The target is a Sphingobacterium protein annotated as containing an RNA polymerase sigma factor 70 region 4 type 2 domain. The sequence shown may be only one domain of the full protein.

Target sequence: MKDDLKYVEILCLGHEAGLQYFIAQFGEPLHFFAYKITKNREVSEEIVSESFCKLWQRKEKMETYEMVRSFLFSVTRNACYDHMGSAYQKKISLSHNDWTSIEGKEGDMLGQIIYIELIKQIIQELEKLPKKQAEIFRLSYIEGLDTEEICRVLNTTANNVYFAKSKVLNVLRQNLSKKDMGLYLTLIAWMLPLD

The binder is a nanobody of 125 residues, with binding loops CDR1, CDR2 and CDR3.

Starting design: EVQLVESGGGLVEAGGSLRLSCVASGLTFSDYNMAWFRQVPGQEREFVSHIRWFGSTTYYADSVKGRFTISRDNAKNAMYLQMNELKPDDTAVYYCAATKGSGYLRGMAMAYQFWGQGTQVTVSS

Co-folded model of the target and the binder:
């Protein structure tokens, strides 16, 4: 559980095991974050992959877990907004910029912690579920496939898709509400009206 | 002990075709996303293609799109790469790779847990 400090040191010393650890910790959360902005799976993977390449180039400067997290989040977010263009950035700044502001250097640290922690908890709970049910959830909520697409990809039925999504959401609600009310409320806001 | 063994490499003229195979042992093959990478001496490994554990979703590097086709047969614990319209630039050692989990960072070599020893593909002018 407290491996974070160990792997920051391993990363800083230039060992690949350090980078592999942070890929395992942040790869899916960062991809999820990038996809919510870009709406494009391939672009999001490229952005996240480049973010880890940039981390590797600066590994000797990383002194804390929080530095690594903030670096990865910032370069990923900036690359997403650069992809979307200046008109998109200006539109966000004028309408919904309280939590999505581009100028949030250090000022959005609590939001980063809550969001990263929520995605980590979701991933941890998915690992406990039957593989097909977990993949239905990922395809639907992370990759944005509709029910017909999921049925084709996994060779399953619409009833199975709806049942699996409902079952996974109920498990997530129960487990998150027991652990942290803030994460539970964030999940509700993020996934509703999503069902 | 996990082993990934590639085969099917060789010498072929430009415009020709080859089919690579990767046979896996020591793991539950149907749980793993599989990929092909290639490497020219003195360069880092380059992503070629990826196939999800459920088999129906595939990804390709732009340089091979339309020419290469990845497939898998979970009953045989095997993955394949059909390479058509080969170019001299395709000359490399081709590696089979496997990783468990989401596969979201499919283009990063460091995201893969297991690797084969490689098979040489040489495309002559």
């Amino acid at each position: 559980m407290k491996d974070d400090l160990k792997y920051v040191e391993i990363l800083c010393l230039g060992h690949e095991a350090g980078l592999q650890y942070f890929i395992a910790q942040f790869g899916e959360p960062l991809h999820f974050f990038a996809y919510k902005i870009t709406k494009n799976r391939e672009v999001s993977e490229e952005i996240v992959s480049e973010s880890f390449c940039k981390l590797w180039q600066r590994k000797e400067k990383m002194e804390t877990y929080e530095m690594v997290r903030s670096f990865l989040f910032s370069v990923t977010r900036n690359a997403c907004y650069d992809h979307m263009g200046s008109a998109y950035q200006k539109k966000i700044s004028l309408s919904h910029n309280d939590w999505t502001s581009i100028e949030g250097k250090e000022g959005d640290m609590l939001g980063q912690i809550i969001y990263i922690e929520l995605i980590k908890q979701i991933i941890q709970e998915l690992e406990k579920l039957p593989k097909k049910q977990a993949e239905i959830f990922r395809l639907s909520y992370i990759e944005g496939l509709d029910t017909e697409e999921i049925c084709r990809v996994l060779n399953t039925t619409a009833n199975n898709v709806y049942f699996a999504k409902s079952k996974v959401l109920n498990v997530l609600r129960q487990n998150l509400s027991k652990k942290d009310m803030g994460l539970y409320l964030t999940l509700i806001a993020w996934m509703l009206p999503l069902d | 002990e996990v082993q990934l063994v590639e085969s099917g490499g060789g010498l072929v003229e430009a415009g020709g075709s080859l089919r690579l195979s990767c046979v896996a042992s020591g793991l539950t093959f149907s749980d793993y996303n599989m990929a092909w990478f290639r490497q020219v001496p003195g360069q880092e490994r380059e992503f070629v293609s990826h196939i999800r554990w459920f088999g129906s979703t595939t990804y390709y590097a732009d340089s091979v799109k339309g020419r290469f086709t990845i497939s898998r047969d979970n009953a045989k614990n095997a993955m394949y790469l059909q390479m058509n319209e080969l170019k001299p630039d395709d000359t490399a050692v081709y590696y089979c790779a496997a990783t468990k989990g989401s596969g979201y960072l499919r283009g990063m070599a460091m995201a893969y847990q297991f690797w084969g020893q490689g098979t040489q593909v040489t495309v002559s002018s």

The site is helical and draws on two parts of the target chain. Binder CDR3 lies mainly against the stretch from Glu16 to Trp56, while CDR1 and CDR2 face the stretch from Lys131 to Leu154. Both mix charged and hydrophobic side chains. Numbering is sequential along each chain and follows no antibody scheme.

Every structure and every verdict on binding here comes from computation, with no laboratory measurement behind it. Each candidate is made from the best design so far and compared with it.

## S102Q and L105M

In binder CDR3, Ser102 rests against target Glu28 and hydrogen-bonds to it, while Leu105 packs against target Val48 and Phe52. Do S102Q and L105M together make this a better binder?

No, predicted binding is about the same, and neither mutation is kept. Gln102 still touches Glu28 but lacks the hydrogen bond, and Met105 lies against target Ile23, Ser49 and Phe52. Elsewhere, binder Met108 loses Ile23, Ser56 loses its hydrogen bond and Tyr104 changes partners. The gains and losses may simply cancel.

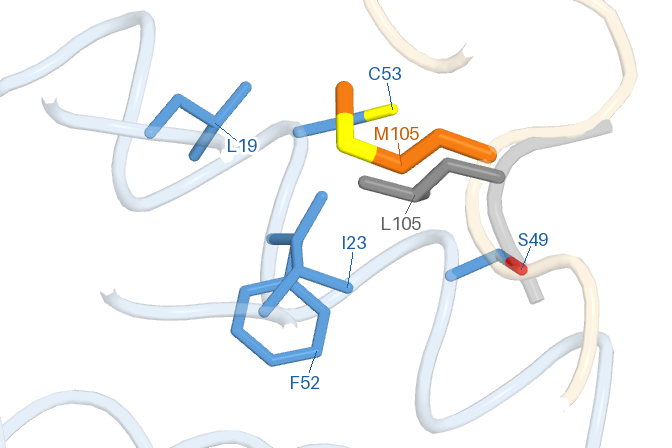
L105M near target Ile23, Ser49 and Phe52, with the old binder laid onto the new pose, the old side chain gray, the new one orange and target residues blue. Each close-up shows one of several predicted models, with close polar atoms joined by dashes; some don't hold up in repeat predictions, and the text doesn't count them.

## S30T and R52V

Binder Ser30, in CDR1, hydrogen-bonds through its backbone to target Lys131. Arg52, in CDR2, forms salt bridges with target Glu135 and Glu143. Is the pairing of S30T and R52V harmful or helpful?

Very harmful, according to the prediction, and it is dropped. The candidate cannot be placed reliably on the target, so its contacts are unknown. R52V is the natural suspect, since a short, neutral valine cannot pair with glutamates, whereas threonine retains the backbone group that Ser30 uses. Neither mutation is tested alone, however.

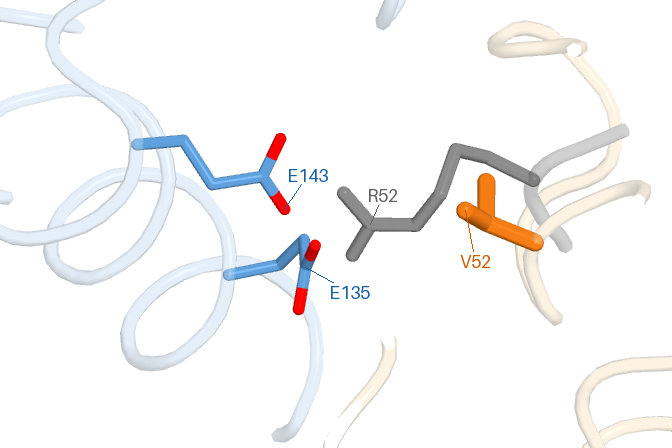
R52V beside target Glu135 and Glu143.

## R106K

Arg106, in binder CDR3, engages target Glu45 through a salt bridge, packing and a backbone hydrogen bond. Should we expect R106K to boost binding?

No, expect little change; the starting design stays. Lys106 keeps the salt bridge but not the other contacts, and binder Arg52 loses its bridge to target Glu135. This suggests that positive charge near Glu45 matters more than the particular shape of arginine.

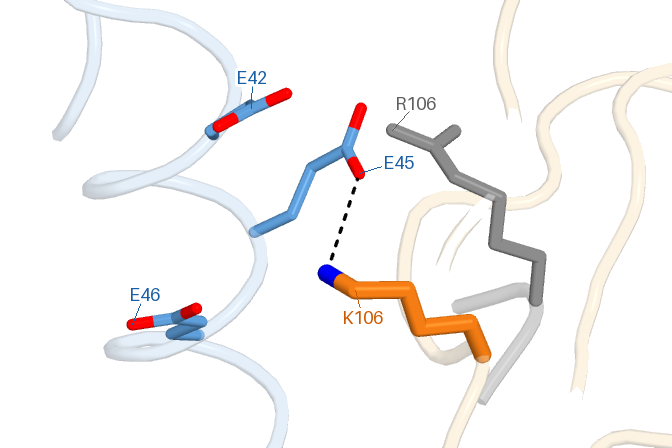
R106K with target Glu42, Glu45 and Glu46.

## D31I

Asp31, in binder CDR1, makes a salt bridge with target Lys131. Might the D31I variant be expected to bind more poorly?

Yes, poorer binding is expected, and the mutation is set aside. No dependable pose emerges to inspect. The likely cost is the lost charge pair, as isoleucine offers only hydrocarbon to the lysine's charged tip.

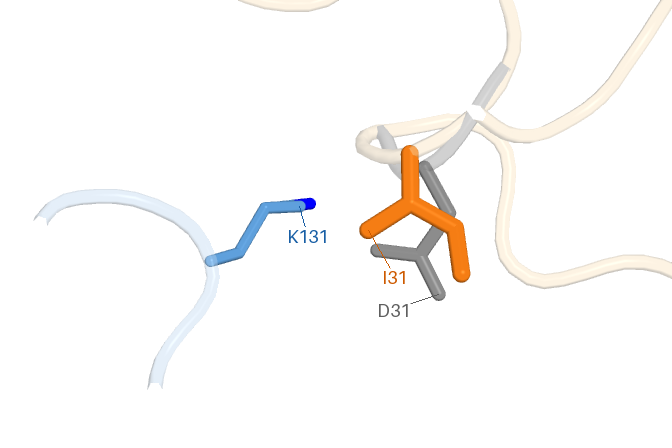
D31I near target Lys131, with the variant laid onto the earlier design's pose.

## D31P and S102N

Binder Asp31 pairs with target Lys131, and Ser102 hydrogen-bonds to target Glu28. Does combining D31P with S102N give a better binder?

No, a worse one by prediction, so both are discarded. The binding geometry is uncertain. Proline, like isoleucine, removes the negative charge at position 31, and it also constrains the backbone. That could account for the decline, but the effect of asparagine cannot be separated out.

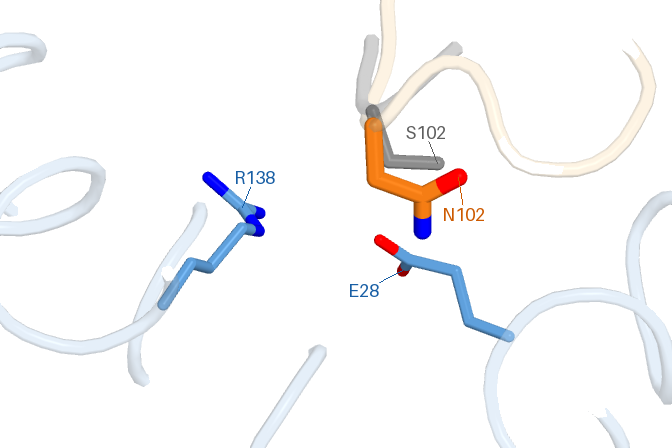
S102N near target Glu28 and Arg138, with the variant laid onto the earlier design's pose.

## F54L

Phe54, in binder CDR2, nestles against target Glu135, Val153 and Leu154. Is F54L harmful or helpful?

Apparently harmful to predicted binding, so phenylalanine stays. The model does not settle on a trustworthy complex. Leucine is hydrophobic too, so the inference is that this patch needs the size or flat face of the aromatic ring.

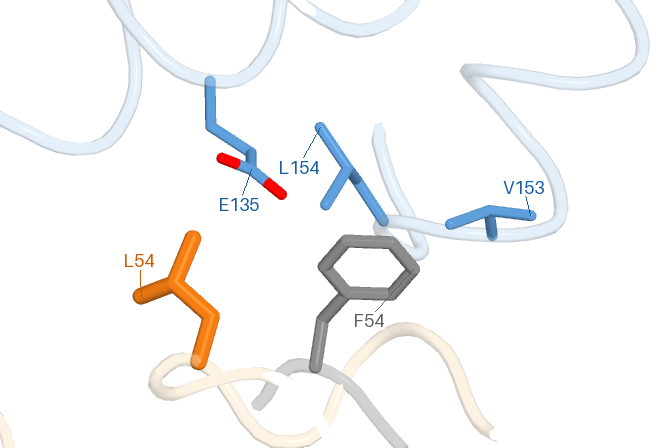
F54L beside target Glu135, Val153 and Leu154.

## W53R

The neighboring binder residue, Trp53, lies against target Lys131 and Glu135. Should we expect a boost in binding from W53R?

No, expect a decline; the mutation is not kept. With no reliable pose, the reason is conjecture. Arginine could pair with Glu135, but it would also bring positive charge close to Lys131 and give up the broad ring that covers both side chains.

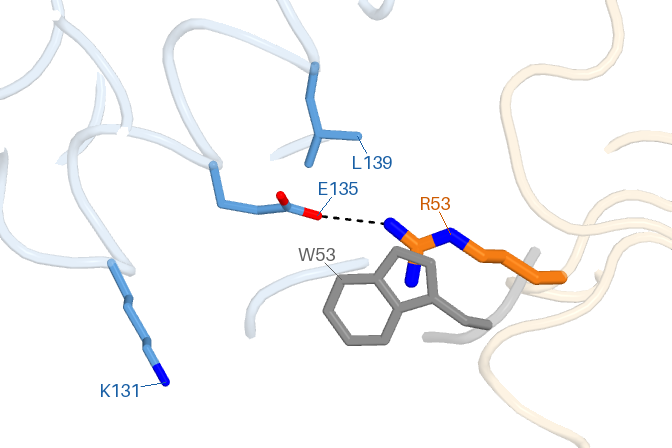
W53R with target Lys131, Glu135 and Leu139.

## R106D and G107H

In binder CDR3, Arg106 forms a salt bridge with target Glu45, and the backbones of both Arg106 and Gly107 hydrogen-bond to that glutamate. Might a variant carrying R106D and G107H bind more poorly?

Yes, far poorer binding is expected, and the pair is rejected. Its position on the target is unresolved. Aspartate would turn attraction to Glu45 into repulsion, which fits the earlier tolerance of lysine. Histidine could also crowd the spot or disturb a turn that depends on glycine, so either mutation may contribute.

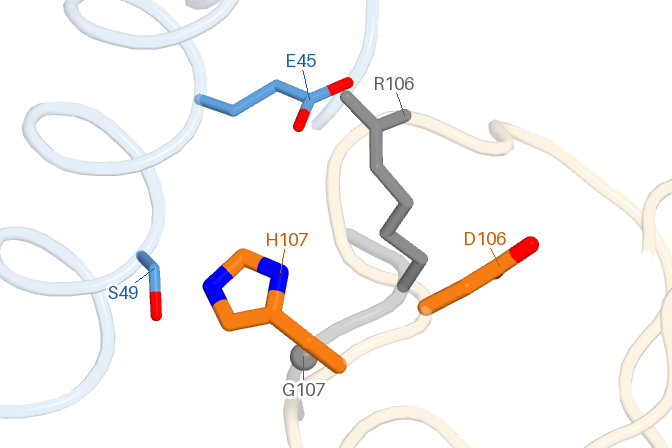
R106D and G107H near target Glu45 and Ser49.

## Y104H

Tyr104, in binder CDR3, reaches both parts of the site, touching target Glu28, His31, Ile142 and Glu143. Does Y104H make this a better binder?

No, its predicted binding is much the same, and the starting design remains. His104 retains only the contact with His31, and binder Ser102 loses its hydrogen bond to Glu28. The contacts do not explain why these losses cost so little, though they suggest that tyrosine's full reach is dispensable.

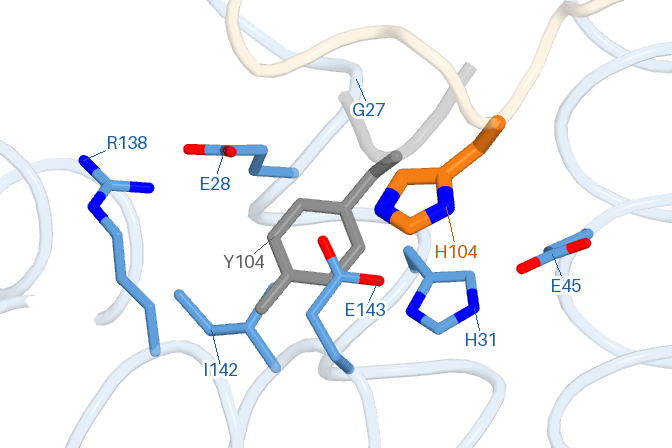
Y104H among target residues including Glu28, His31, Ile142 and Glu143.

## S102A and Y104R

Binder Ser102 hydrogen-bonds to target Glu28, and Tyr104 packs against that same glutamate along with His31, Ile142 and Glu143. Are S102A and Y104R together harmful or helpful?

Harmful, the prediction suggests, and neither goes forward. No arrangement of the complex is secure enough to read. Earlier candidates lost the Ser102 hydrogen bond with little effect, which casts some suspicion on replacing the ring at 104 with a flexible, charged chain. Alanine's share remains unknown.

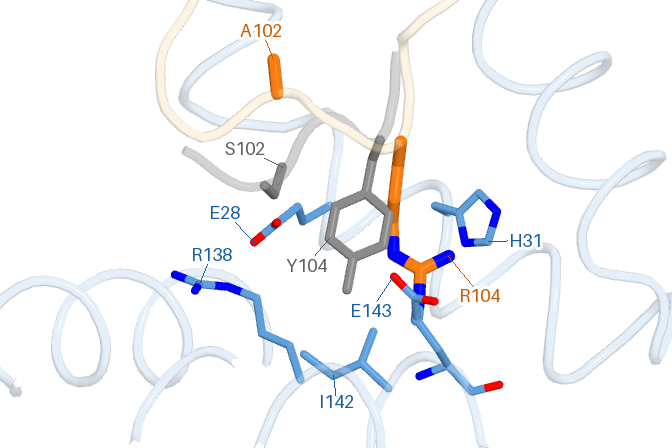
Y104R and S102A near target Glu28, His31, Arg138, Ile142 and Glu143.

## Y104F and R106K

Binder Tyr104 still spans target Glu28, His31, Ile142 and Glu143, and Arg106 holds target Glu45. Should we expect Y104F with R106K to boost binding?

Yes, a boost is predicted, and this candidate becomes the best design so far. Phe104 packs against Glu28, His31 and Glu45, while Lys106 keeps the salt bridge to Glu45. CDR2 adjusts too. Binder Arg52 trades target Glu135 for Glu45, and Trp53 and Phe54 both gain target Leu139 while losing Lys131 and Glu135, respectively.

Since R106K alone changed little, Y104F probably matters, either by itself or in concert with the lysine. Removing the hydroxyl may let the ring settle differently and bring CDR2 onto more hydrophobic surface.

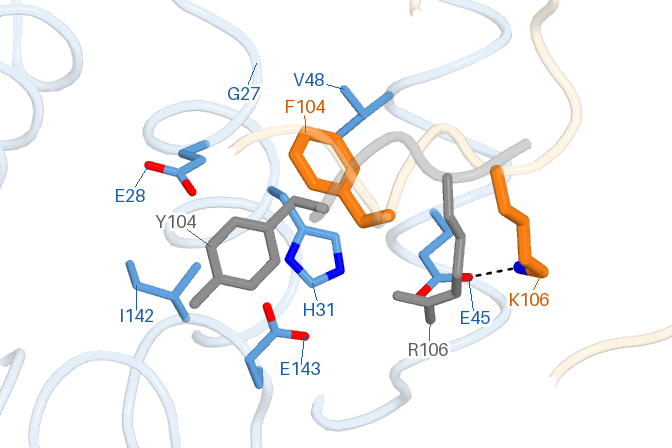
Y104F and R106K among target residues including Glu28, His31, Glu45 and Val48.

## T57L

Thr57, in binder CDR2, has no consistent contact with the target. Might the T57L variant be expected to bind more poorly?

No, it is predicted to bind better, and Leu57 joins Phe104 and Lys106 in the best design so far. The leucine packs against target Arg41. Arginine has a hydrocarbon stem beneath its charged tip, and a longer nonpolar side chain may reach surface that threonine leaves unused.

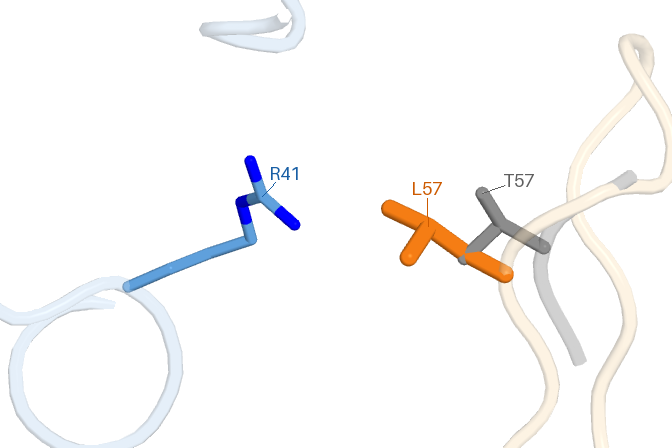
T57L beside target Arg41.

## G101Y

Gly101, in binder CDR3, only grazes target Glu28. Does G101Y make this a better binder?

Yes, it does in the prediction, and the mutation is carried forward. Tyr101 lies against target Ala24. A small alanine leaves room on a helix surface for a large ring, so tyrosine plausibly adds packing where glycine has no side chain to offer. Replacing glycine may also steady the loop.

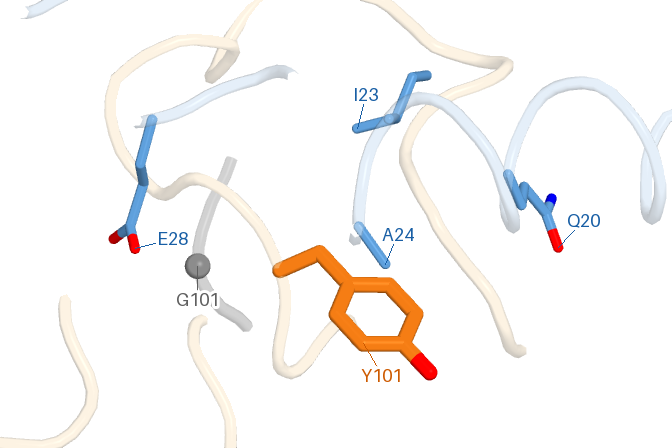
G101Y near target Gln20, Ile23, Ala24 and Glu28.

## M110H

In the best design so far, CDR3 residue Met110 packs against target Glu16, Leu19 and Trp56, and its backbone hydrogen-bonds to target Gln20. Is M110H harmful or helpful?

Harmful to computed binding, apparently, so methionine stays. His110 still touches Glu16 and Leu19 and adds a hydrogen bond to Glu16, but the contacts with Trp56 and Gln20 disappear. The new polar bond seems not to make up for the reach of a flexible, hydrophobic chain.

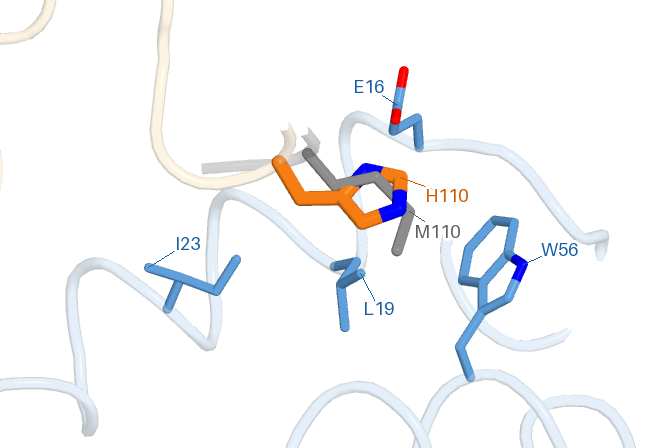
M110H with target Glu16, Leu19, Ile23 and Trp56.

## S56I

Ser56, in binder CDR2, touches target Val153 and hydrogen-bonds to its backbone. Should we expect S56I to boost binding?

No, expect a decline, and serine is retained. Ile56 still packs against Val153, but the hydrogen bond is gone. Although valine's side chain is hydrophobic, the useful partner here appears to be its polar backbone, which a hydroxyl can satisfy and isoleucine's side chain cannot.

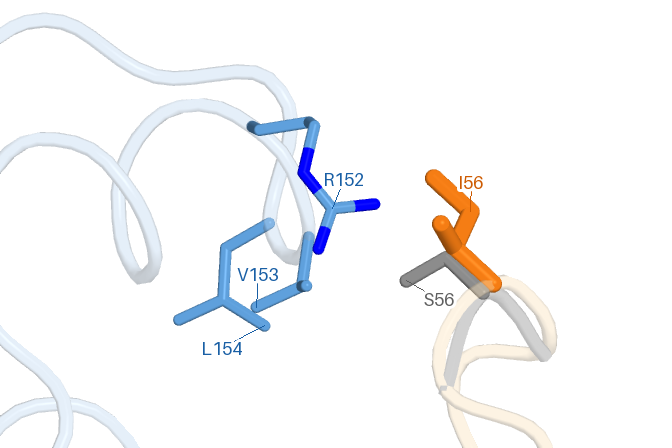
S56I beside target Arg152, Val153 and Leu154.

## What this target wants from a binder

The best design overall carries T57L, G101Y, Y104F and R106K. It is predicted to bind far better than the starting design, and its interface is modelled with confidence.

Final design: EVQLVESGGGLVEAGGSLRLSCVASGLTFSDYNMAWFRQVPGQEREFVSHIRWFGSLTYYADSVKGRFTISRDNAKNAMYLQMNELKPDDTAVYYCAATKYSGFLKGMAMAYQFWGQGTQVTVSS

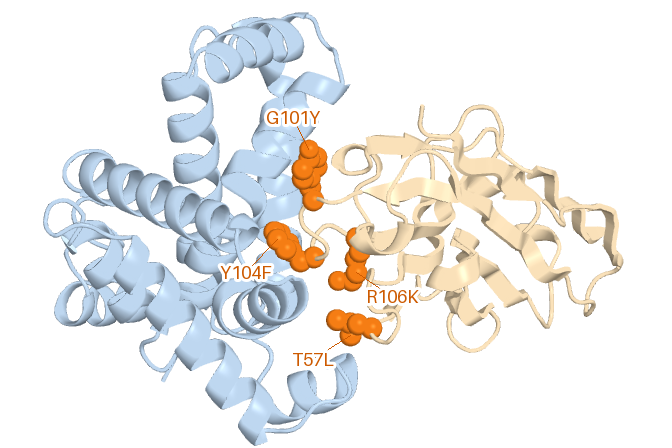
The whole final complex, with the target pale blue, the binder pale orange and the side chains that differ from the start as orange spheres.

The predictions favor complementary charges: binder Asp31 opposite target Lys131, and lysine or arginine at 106 opposite target Glu45. Binder Arg52, which bridges to target Glu143 in the final model, also looks worth keeping, although it was never changed alone.

In CDR2, they favor large aromatics, with Trp53 against target Lys131 and Glu135, and Phe54 against target Glu135, Leu139, Val153 and Leu154. Position 56 suits a small hydrogen-bonding side chain facing the Val153 backbone. Leucine helps at 57, though its partner is less certain, being Arg41 at first and Val153 in the final model.

In CDR3, the favored design places Tyr101 over target Ala24 and Phe104 against target Gly27, Glu28, His31 and Val48. Binder Leu105 and Met108 cover the hydrophobic patch around target Phe52, and Met110 reaches target Leu19 and Trp56.

The predictions discourage uncharged replacements at 31, arginine at 53, leucine at 54, isoleucine at 56 and histidine at 110. Valine at 52, arginine at 104, aspartate at 106 and histidine at 107 are also suspect, on evidence from paired mutations only. Overall, they favor preserving the charge pairs and the Ser56 hydrogen bond while adding packing at positions that make little contact.